# Tuning a minibinder for AP complex subunit sigma

The target is AP complex subunit sigma: MAISFILLLSRQGKVRLAKWFATHSDREKAKAVREISTLVLGRKKGACAFVEWKDQTLVYRRYASLYFVFATPSSHYDNPLITLEIMHRYVQTLDAYFGNVCELDIVFGFEKAYLLLDEMFIAGELAEAGRRAAVQAVKDMEREEERDHVRDIERSLRDSGFI

The starting minibinder is: SAALEALGGEPTLEEVKAYFAPRFEAAKTEDDIYDIGMDGVDVIKEMSPELQPYAKRFVKKLYMYYLNQ

Folding the sequences together gives this model.
């Protein structure tokens, strides 16, 4: 299954995250965001989570006050329940990293949410590494950053004579 | 933002609690709760790295509590 793009939208239609796996011009991206926001946010409560948009099949759900939208090419005739399962796995990965994930976590930790997505997917295909490996890879990058920061603090304290 | 102006550049954790708690409690709509939460993110980003985890935990806890009312 190849995912064309992923959007995370606020309930007001603001893009919190956009990942484009297929090639799109900036004009096409802007059109997609505008039209998909209108389409998804305008649907009735309880409406089917699958909707056609141009040549894409959109699967969407609301998690953590955000609308998650995954698009796959309609020409592939993929089972949208599989797309929904992949979406749920990404939500579980965010939840494992942030702890009881909500929209504030995505806004505050945007780069981490992006890195987790990049660890899970290669060219729109779900990577074999899965959720646990993605979370660990991001945490390993954080530890390296923290070690560098601690080294800098220790040097500063030593230079000032504090230690 | 009005929260940043009111709290200054490096508020204490107690100042953050005193500012946001009554605003969440007075919120009437989900949009109000959302806006207060976003103001919280703005303020937390300007706090010292040592205080950010505690302030984030506090704001998130209230945000989630009132959003689920």
């Amino acid at each position: 299954m190849a995912i064309s793009f992923i959007l995370l939208l606020s309930r007001q239609g603001k893009v919190r995250l956009a990942k484009w796996f297929a090639t799109h011009s900036d004009r096409e991206k802007a059109k997609a965001v505008r039209e998909i926001s209108t389409l998804v946010l305008g649907r009735k409560k309880g409406a089917c989570a699958f909707v056609e948009w141009k040549d894409q099949t959109l699967v969407y759900r609301r998690y953590a006050s955000l609308y998650f939208v995954f698009a796959t090419p309609s020409s592939h005739y993929d089972n949208p329940l599989i797309t929904l399962e992949i979406m749920h796995r990404y939500v579980q990965t965010l939840d494992a990293y942030f702890g009881n994930v909500c929209e504030l976590d995505i806004v505050f930790g945007f780069e981490k949410a992006y890195l987790l997505l990049d660890e899970m997917f290669i060219a729109g295909e779900l990577a074999e590494a899965g959720r646990r490996a993605a979370v660990q890879a991001v945490k390993d990058m954080e530890r390296e950053e923290e070690r560098d920061h601690v080294r800098d603090i220790e040097r500063s304290l030593r230079d000032s004579g504090f230690i | 933002s009005a929260a940043l102006e009111a709290l200054g550049g490096e508020p204490t954790l107690e100042e953050v609690k005193a500012y946001f708690a009554p605003r969440f409690e007075a919120a009437k709509t989900e949009d109000d709760i959302y806006d207060i939460g976003m103001d919280g993110v703005d303020v937390i980003k300007e706090m010292s790295p040592e205080l950010q985890p505690y302030a984030k935990r506090f704001v998130k806890k209230l945000y989630m509590y009132y959003l689920n009312q």

None of these binders has been made or tested, so every structure and binding effect here is a prediction.

## 1. Y34->L/K60->H

Is Y34->L/K60->H predicted to give a stronger binder, a weaker one, or no change? A much weaker one. In the starting design, our baseline, binder Y34 hydrogen-bonds to target R16 and E103. Binder K60 forms a salt bridge with target D105 and hydrogen-bonds to the backbone of target G99 and N100. Leucine has no hydroxyl, and histidine is shorter than lysine and mostly neutral. Either could be responsible, but the candidate has no reliable pose to inspect.

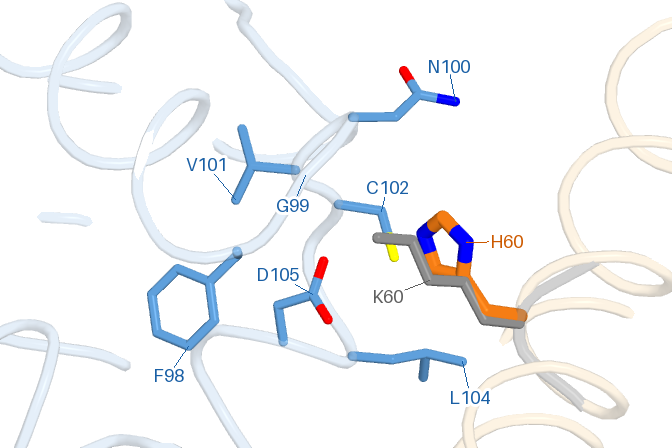
K60->H is overlaid on the baseline pose near target G99, N100 and D105, with the old side chain gray, the new one orange and target residues blue. The close-ups each come from a single predicted structure, whose polar contacts are dashed; the discussion ignores those that don't recur across predictions.

## 2. E30->D/G37->A

Consider E30->D/G37->A. Does it raise, lower or preserve predicted binding? It lowers it. Binder E30 forms salt bridges with target R11 and R62, whereas the shorter aspartate only grazes R11, suggesting that reach matters as well as charge. Binder position 37 just brushes target L104 before and after, though neighboring binder M38 loses its packing there.

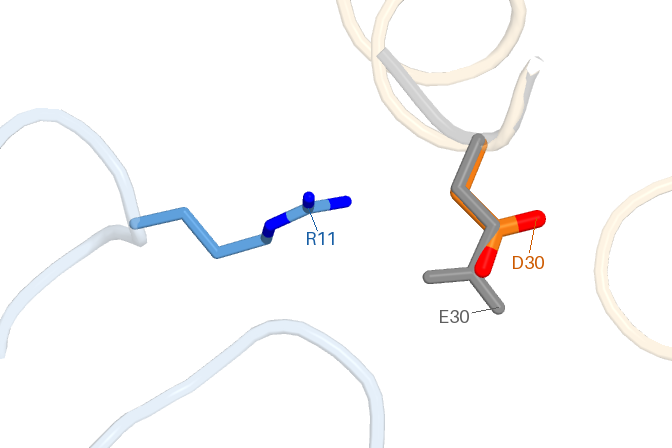
E30->D is shown beside target R11, with the old binder overlaid on the new pose.

## 3. K45->Y/K56->L

Is K45->Y/K56->L expected to compromise recognition of the target? No, recognition is essentially unaffected. Binder K45 hardly reaches target V107, while tyrosine hydrogen-bonds to its backbone and rests against target F108. Binder L56 keeps the lysine's contact with F108, and binder Q52 joins in. The added contacts bring no clear benefit, so the baseline stays.

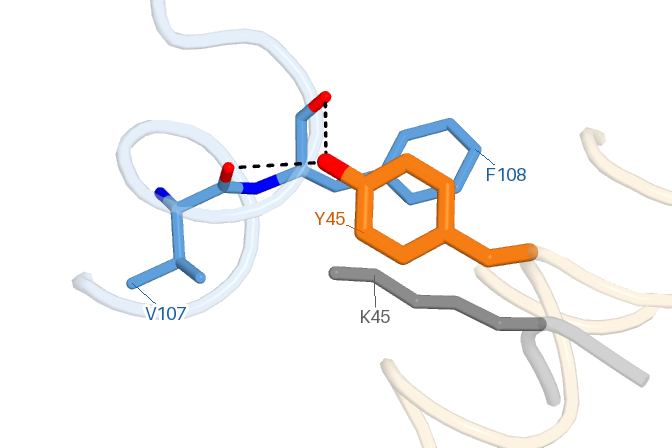
K45->Y is shown with target V107 and F108.

## 4. K45->M/M64->L

Would you keep the K45->M/M64->L candidate or drop it? Drop it; predicted binding suffers. Binder M45 gains packing against target F108, and binder L64 meets target C102 as the methionine did. These contacts don't explain the decline.

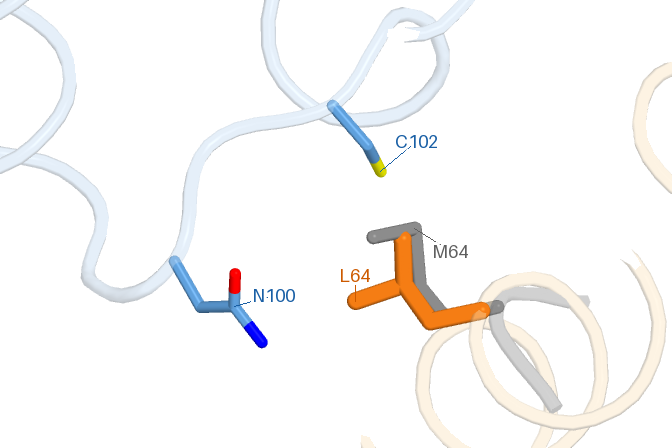
M64->L is shown with target N100 and C102.

## 5. E30->W/Q52->W

Where does E30->W/Q52->W belong: stronger binder, weaker binder or no change? It is predicted to be far weaker, with no dependable placement on the target. The binder loses the acid that pairs with target R11 and R62, and adds bulk at its own position 52, which had no steady contact. Lost charge and crowding are both plausible causes.

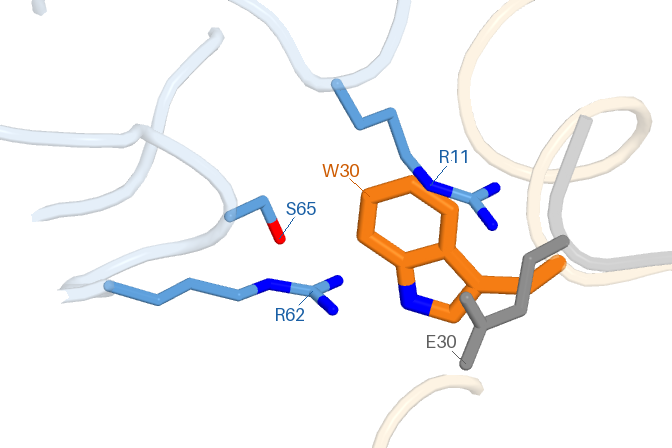
E30->W is overlaid on the baseline pose near target R11, R62 and S65.

## 6. K56->R/M64->N

Take K56->R/M64->N. Does modelled binding rise, fall or hold? It falls. Binder R56 lies against target F108 just as lysine did, but the shorter, polar N64 scarcely reaches target C102, where methionine packed. Binder E30 also loses its salt bridge to target R62. Either loss may contribute.

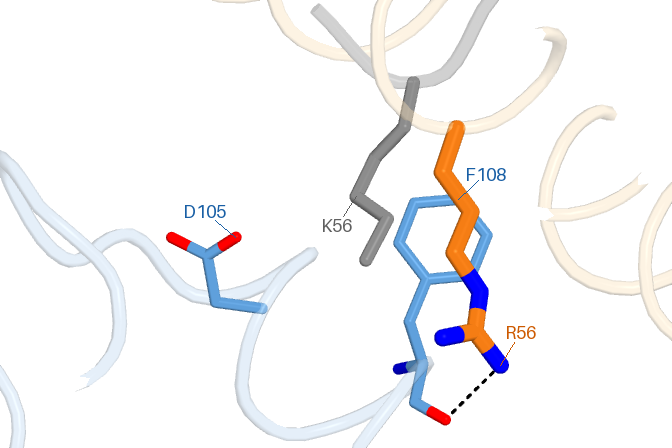
K56->R is shown with target D105 and F108.

## 7. F24->W/K56->I

Does F24->W/K56->I compromise predicted recognition? No, recognition improves, and this candidate becomes the baseline. Binder position 24, in helix 2, makes no steady target contact with either side chain. Binder I56, in helix 4, takes over the packing against target F108, whose aromatic ring may prefer a nonpolar neighbor, although the substitutions can't be credited separately.

Elsewhere, binder Y34 picks up target S65, binder V59 meets target L104, and binder K60 hydrogen-bonds to the backbone of target F98. Y34 gives up its hydrogen bond to target R16, and binder M38 leaves L104.

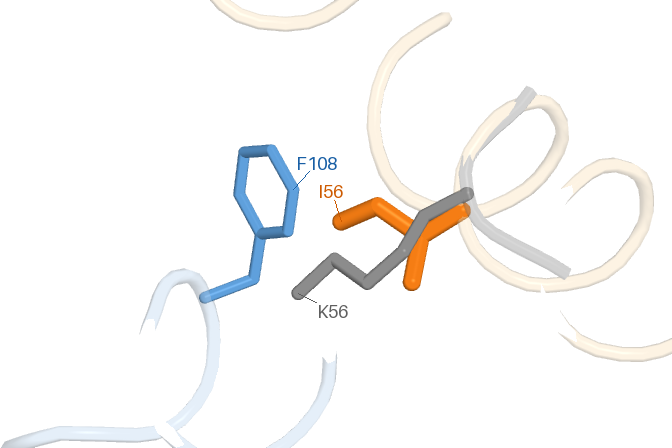
K56->I is shown beside target F108, with the old binder overlaid on the new pose.

## 8. M38->E

Would you keep M38->E or drop it? Either way; predicted binding hardly shifts, and the baseline stays. Binder M38 rests against target E103. Glutamate instead forms a salt bridge with target R11 and a hydrogen bond with target Q12, but sits near the like charge of E103.

The pose moves, pairing binder D31 with target R62 and binder D35 with R11. Binder Y34 gains target A64 while losing R11 and E103. Gains and losses appear to cancel.

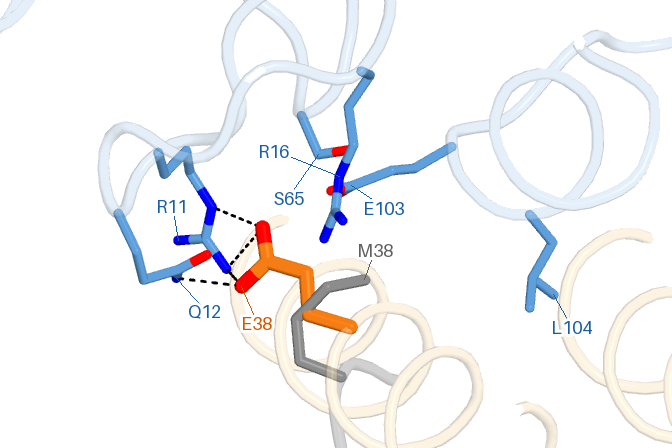
M38->E is shown with target residues including R11, Q12 and E103.

## 9. K60->Y

Does K60->Y sort as a stronger binder, a weaker binder or no change? The prediction is a much weaker binder, with no trustworthy pose. Binder K60 lays its hydrocarbon stem against target C102, while its charged tip pairs with target D105 and hydrogen-bonds to the backbone of target F98 and G99. This substitution comes alone, so the loss belongs to position 60, probably because a rigid, neutral ring cannot do those jobs.

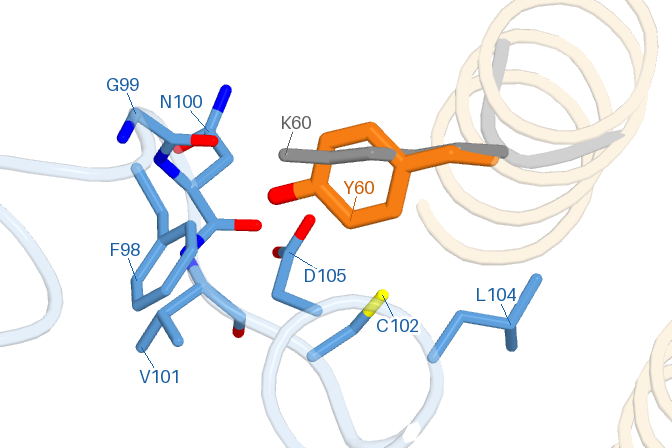
K60->Y is overlaid on the baseline pose near target F98, G99, C102 and D105.

## 10. M38->K/I56->L

Consider M38->K/I56->L. Does it raise, lower or preserve computed binding? It lowers it sharply, leaving no convincing bound arrangement. In the baseline, binder M38 touches target E103 and binder I56 touches target F108. Leucine at 56 was tolerated in candidate 3, so suspicion falls on the lysine. It could pair with E103, but nearby target R11 and R16 may repel it.

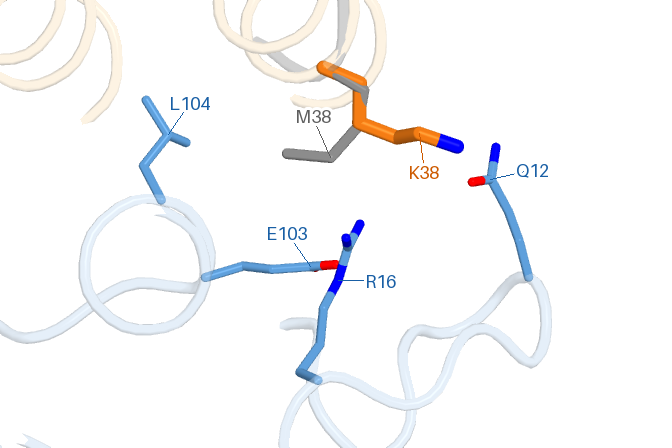
M38->K is overlaid on the baseline pose near target Q12, R16, E103 and L104.

## 11. Y34->T/K60->F

Is Y34->T/K60->F predicted to compromise recognition? Yes, severely, and no reliable pose emerges. Threonine is probably too small to replace binder Y34 against target R11, S65 and E103. Phenylalanine offers neither the salt bridge nor the hydrogen bonds of binder K60. Given candidate 9, losing that lysine may be enough, so the cost of changing Y34 remains uncertain.

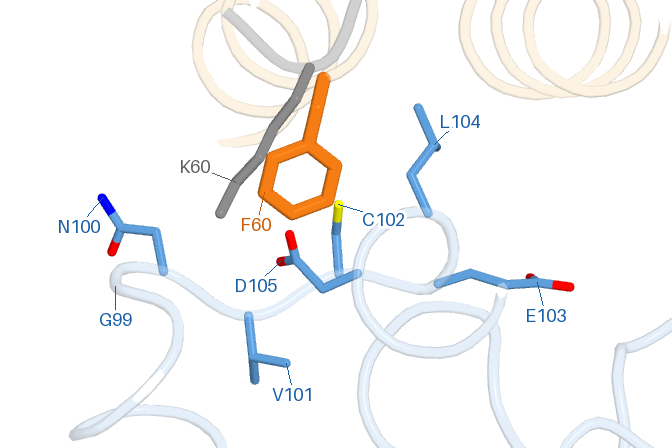
K60->F is overlaid on the baseline pose near target G99, C102 and D105.

## 12. G37->A/V41->I

Is G37->A/V41->I one to keep or to drop? Keep it; predicted binding improves, making this the baseline. In helix 3, binder V41 sits against target L104 and F108, and the larger isoleucine also reaches target V107. Binder A37 lightly touches L104, where glycine had no steady contact.

Fuller coverage of this nonpolar patch may outweigh the hydrogen bond that binder K60 loses to target F98. The contacts point toward isoleucine, and A37 also appeared in the less favorable candidate 2, but neither substitution is isolated.

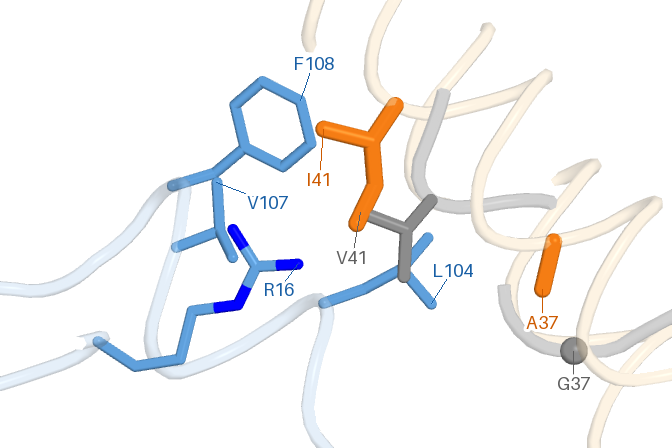
G37->A/V41->I is shown with target R16, L104, V107 and F108.

## 13. M38->E

On this baseline, does M38->E give a stronger binder, a weaker one or no change? A stronger one is predicted, and it becomes the baseline. Binder E38 again pairs with target R11 and hydrogen-bonds to target Q12, now retaining methionine's packing against target E103 despite their like charges. The pose shifts, and binder D31 and D35 gain salt bridges to target R62 and R11, respectively. Binder Y34 trades E103 for target A64, and binder M64 leaves target C102.

The same substitution was neutral in candidate 8, so its value depends on the background. Perhaps binder A37 and I41 support the shifted pose better.

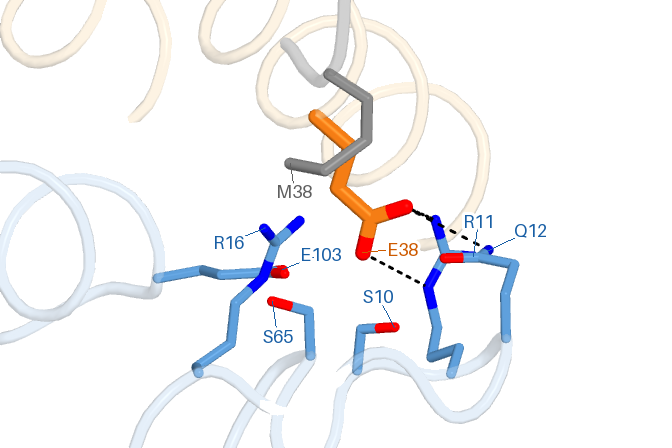
M38->E is shown with target residues including R11, Q12, R16 and E103.

## 14. E38->R/M64->I

Does E38->R/M64->I raise, lower or preserve expected binding? It lowers it. Binder R38 gives up glutamate's salt bridge to target R11 and hydrogen bond to target Q12, and merely skims target Q12, R16 and E103. Binder I64 keeps methionine's contact with target N100, making the charge reversal the likelier cause.

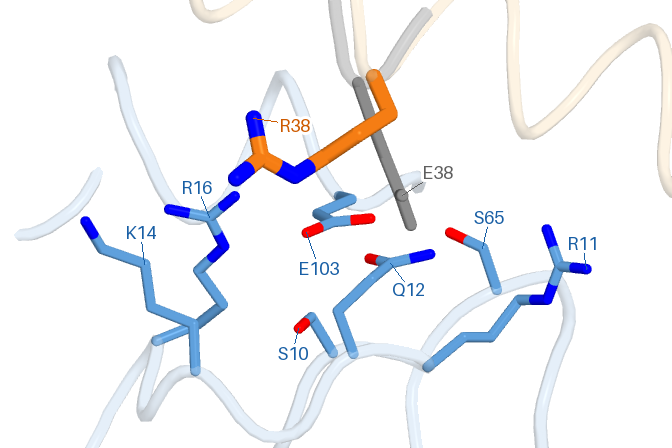
E38->R is shown with target residues including R11, Q12, R16 and E103.

## 15. D31->W

Does D31->W compromise modelled recognition of the target? Yes, it does. Binder D31 forms salt bridges with target R11 and R62. Tryptophan lies against the same arginines, but its ring apparently cannot make up for the missing charge. Binder E38 also loses its packing against target E103.

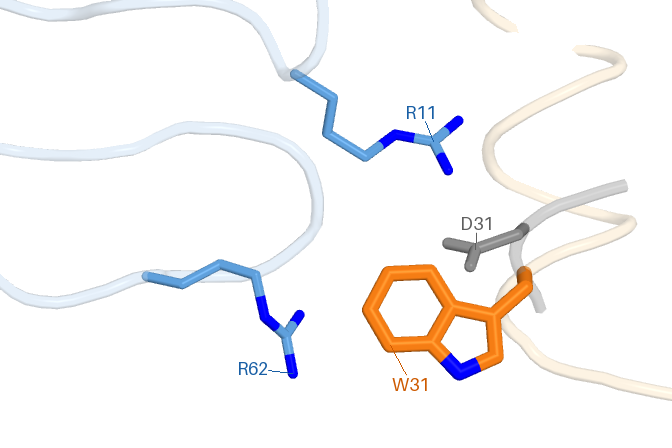
D31->W is shown with target R11 and R62.

## 16. D35->A/I44->Y

Would you keep or drop D35->A/I44->Y? Drop it; predicted binding suffers badly, and the candidate can't be placed with confidence. Alanine removes the salt bridge from binder D35 to target R11, while tyrosine may be too bulky where binder I44 meets target F108. Either or both could be at fault.

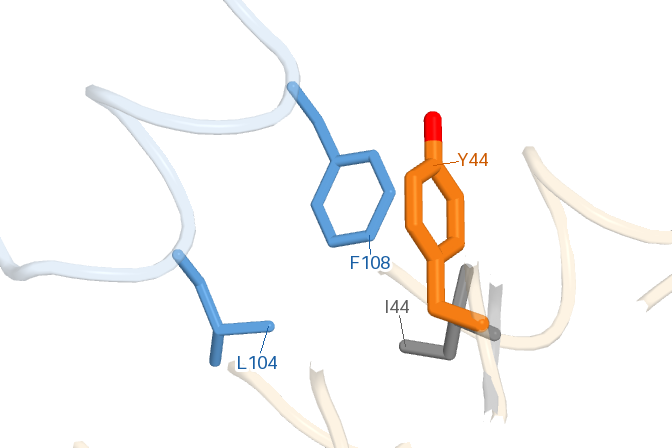
I44->Y is overlaid on the baseline pose near target L104 and F108.

## What this target wants

The best design is candidate 13, which carries F24->W/G37->A/M38->E/V41->I/K56->I and is predicted to bind far better than the start.

Its sequence is: SAALEALGGEPTLEEVKAYFAPRWEAAKTEDDIYDIAEDGIDVIKEMSPELQPYAIRFVKKLYMYYLNQ

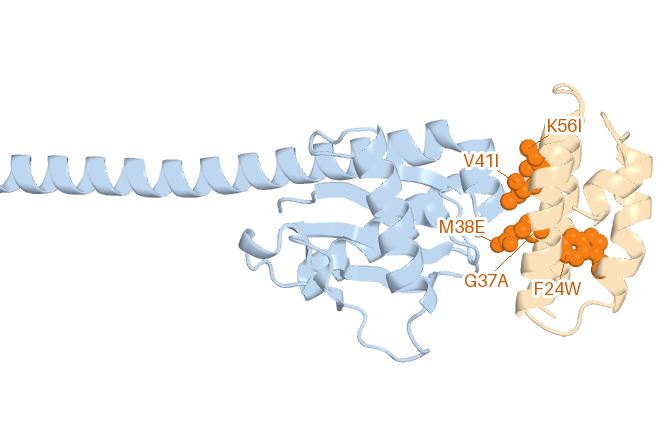
The final complex shows the target in pale blue and the binder in pale orange, with side chains that differ from the start as orange spheres.

The predictions favor acids along binder helix 3: D31, D35 and E38 all pair with target R11, and D31 also reaches target R62. Among them, binder Y34 sets its ring against target R11, A64 and S65. Candidates that remove these acids or put a positive charge at 38 fare worse.

They also favor medium-sized nonpolar side chains over target L104, V107 and F108, supplied by binder I41, I44, I56 and V59. Extra contacts from binder position 45 show no benefit, and tyrosine at 44 is suspect.

In binder helix 4, the predictions favor lysine at 60 to engage target D105 and the backbone around target G99, with binder Y63 and M64 resting on the adjacent target loop. Every candidate that replaces M64 does worse, though always alongside another substitution. The clearest thing to avoid is a ring in place of K60: every candidate with one is predicted to bind far more weakly.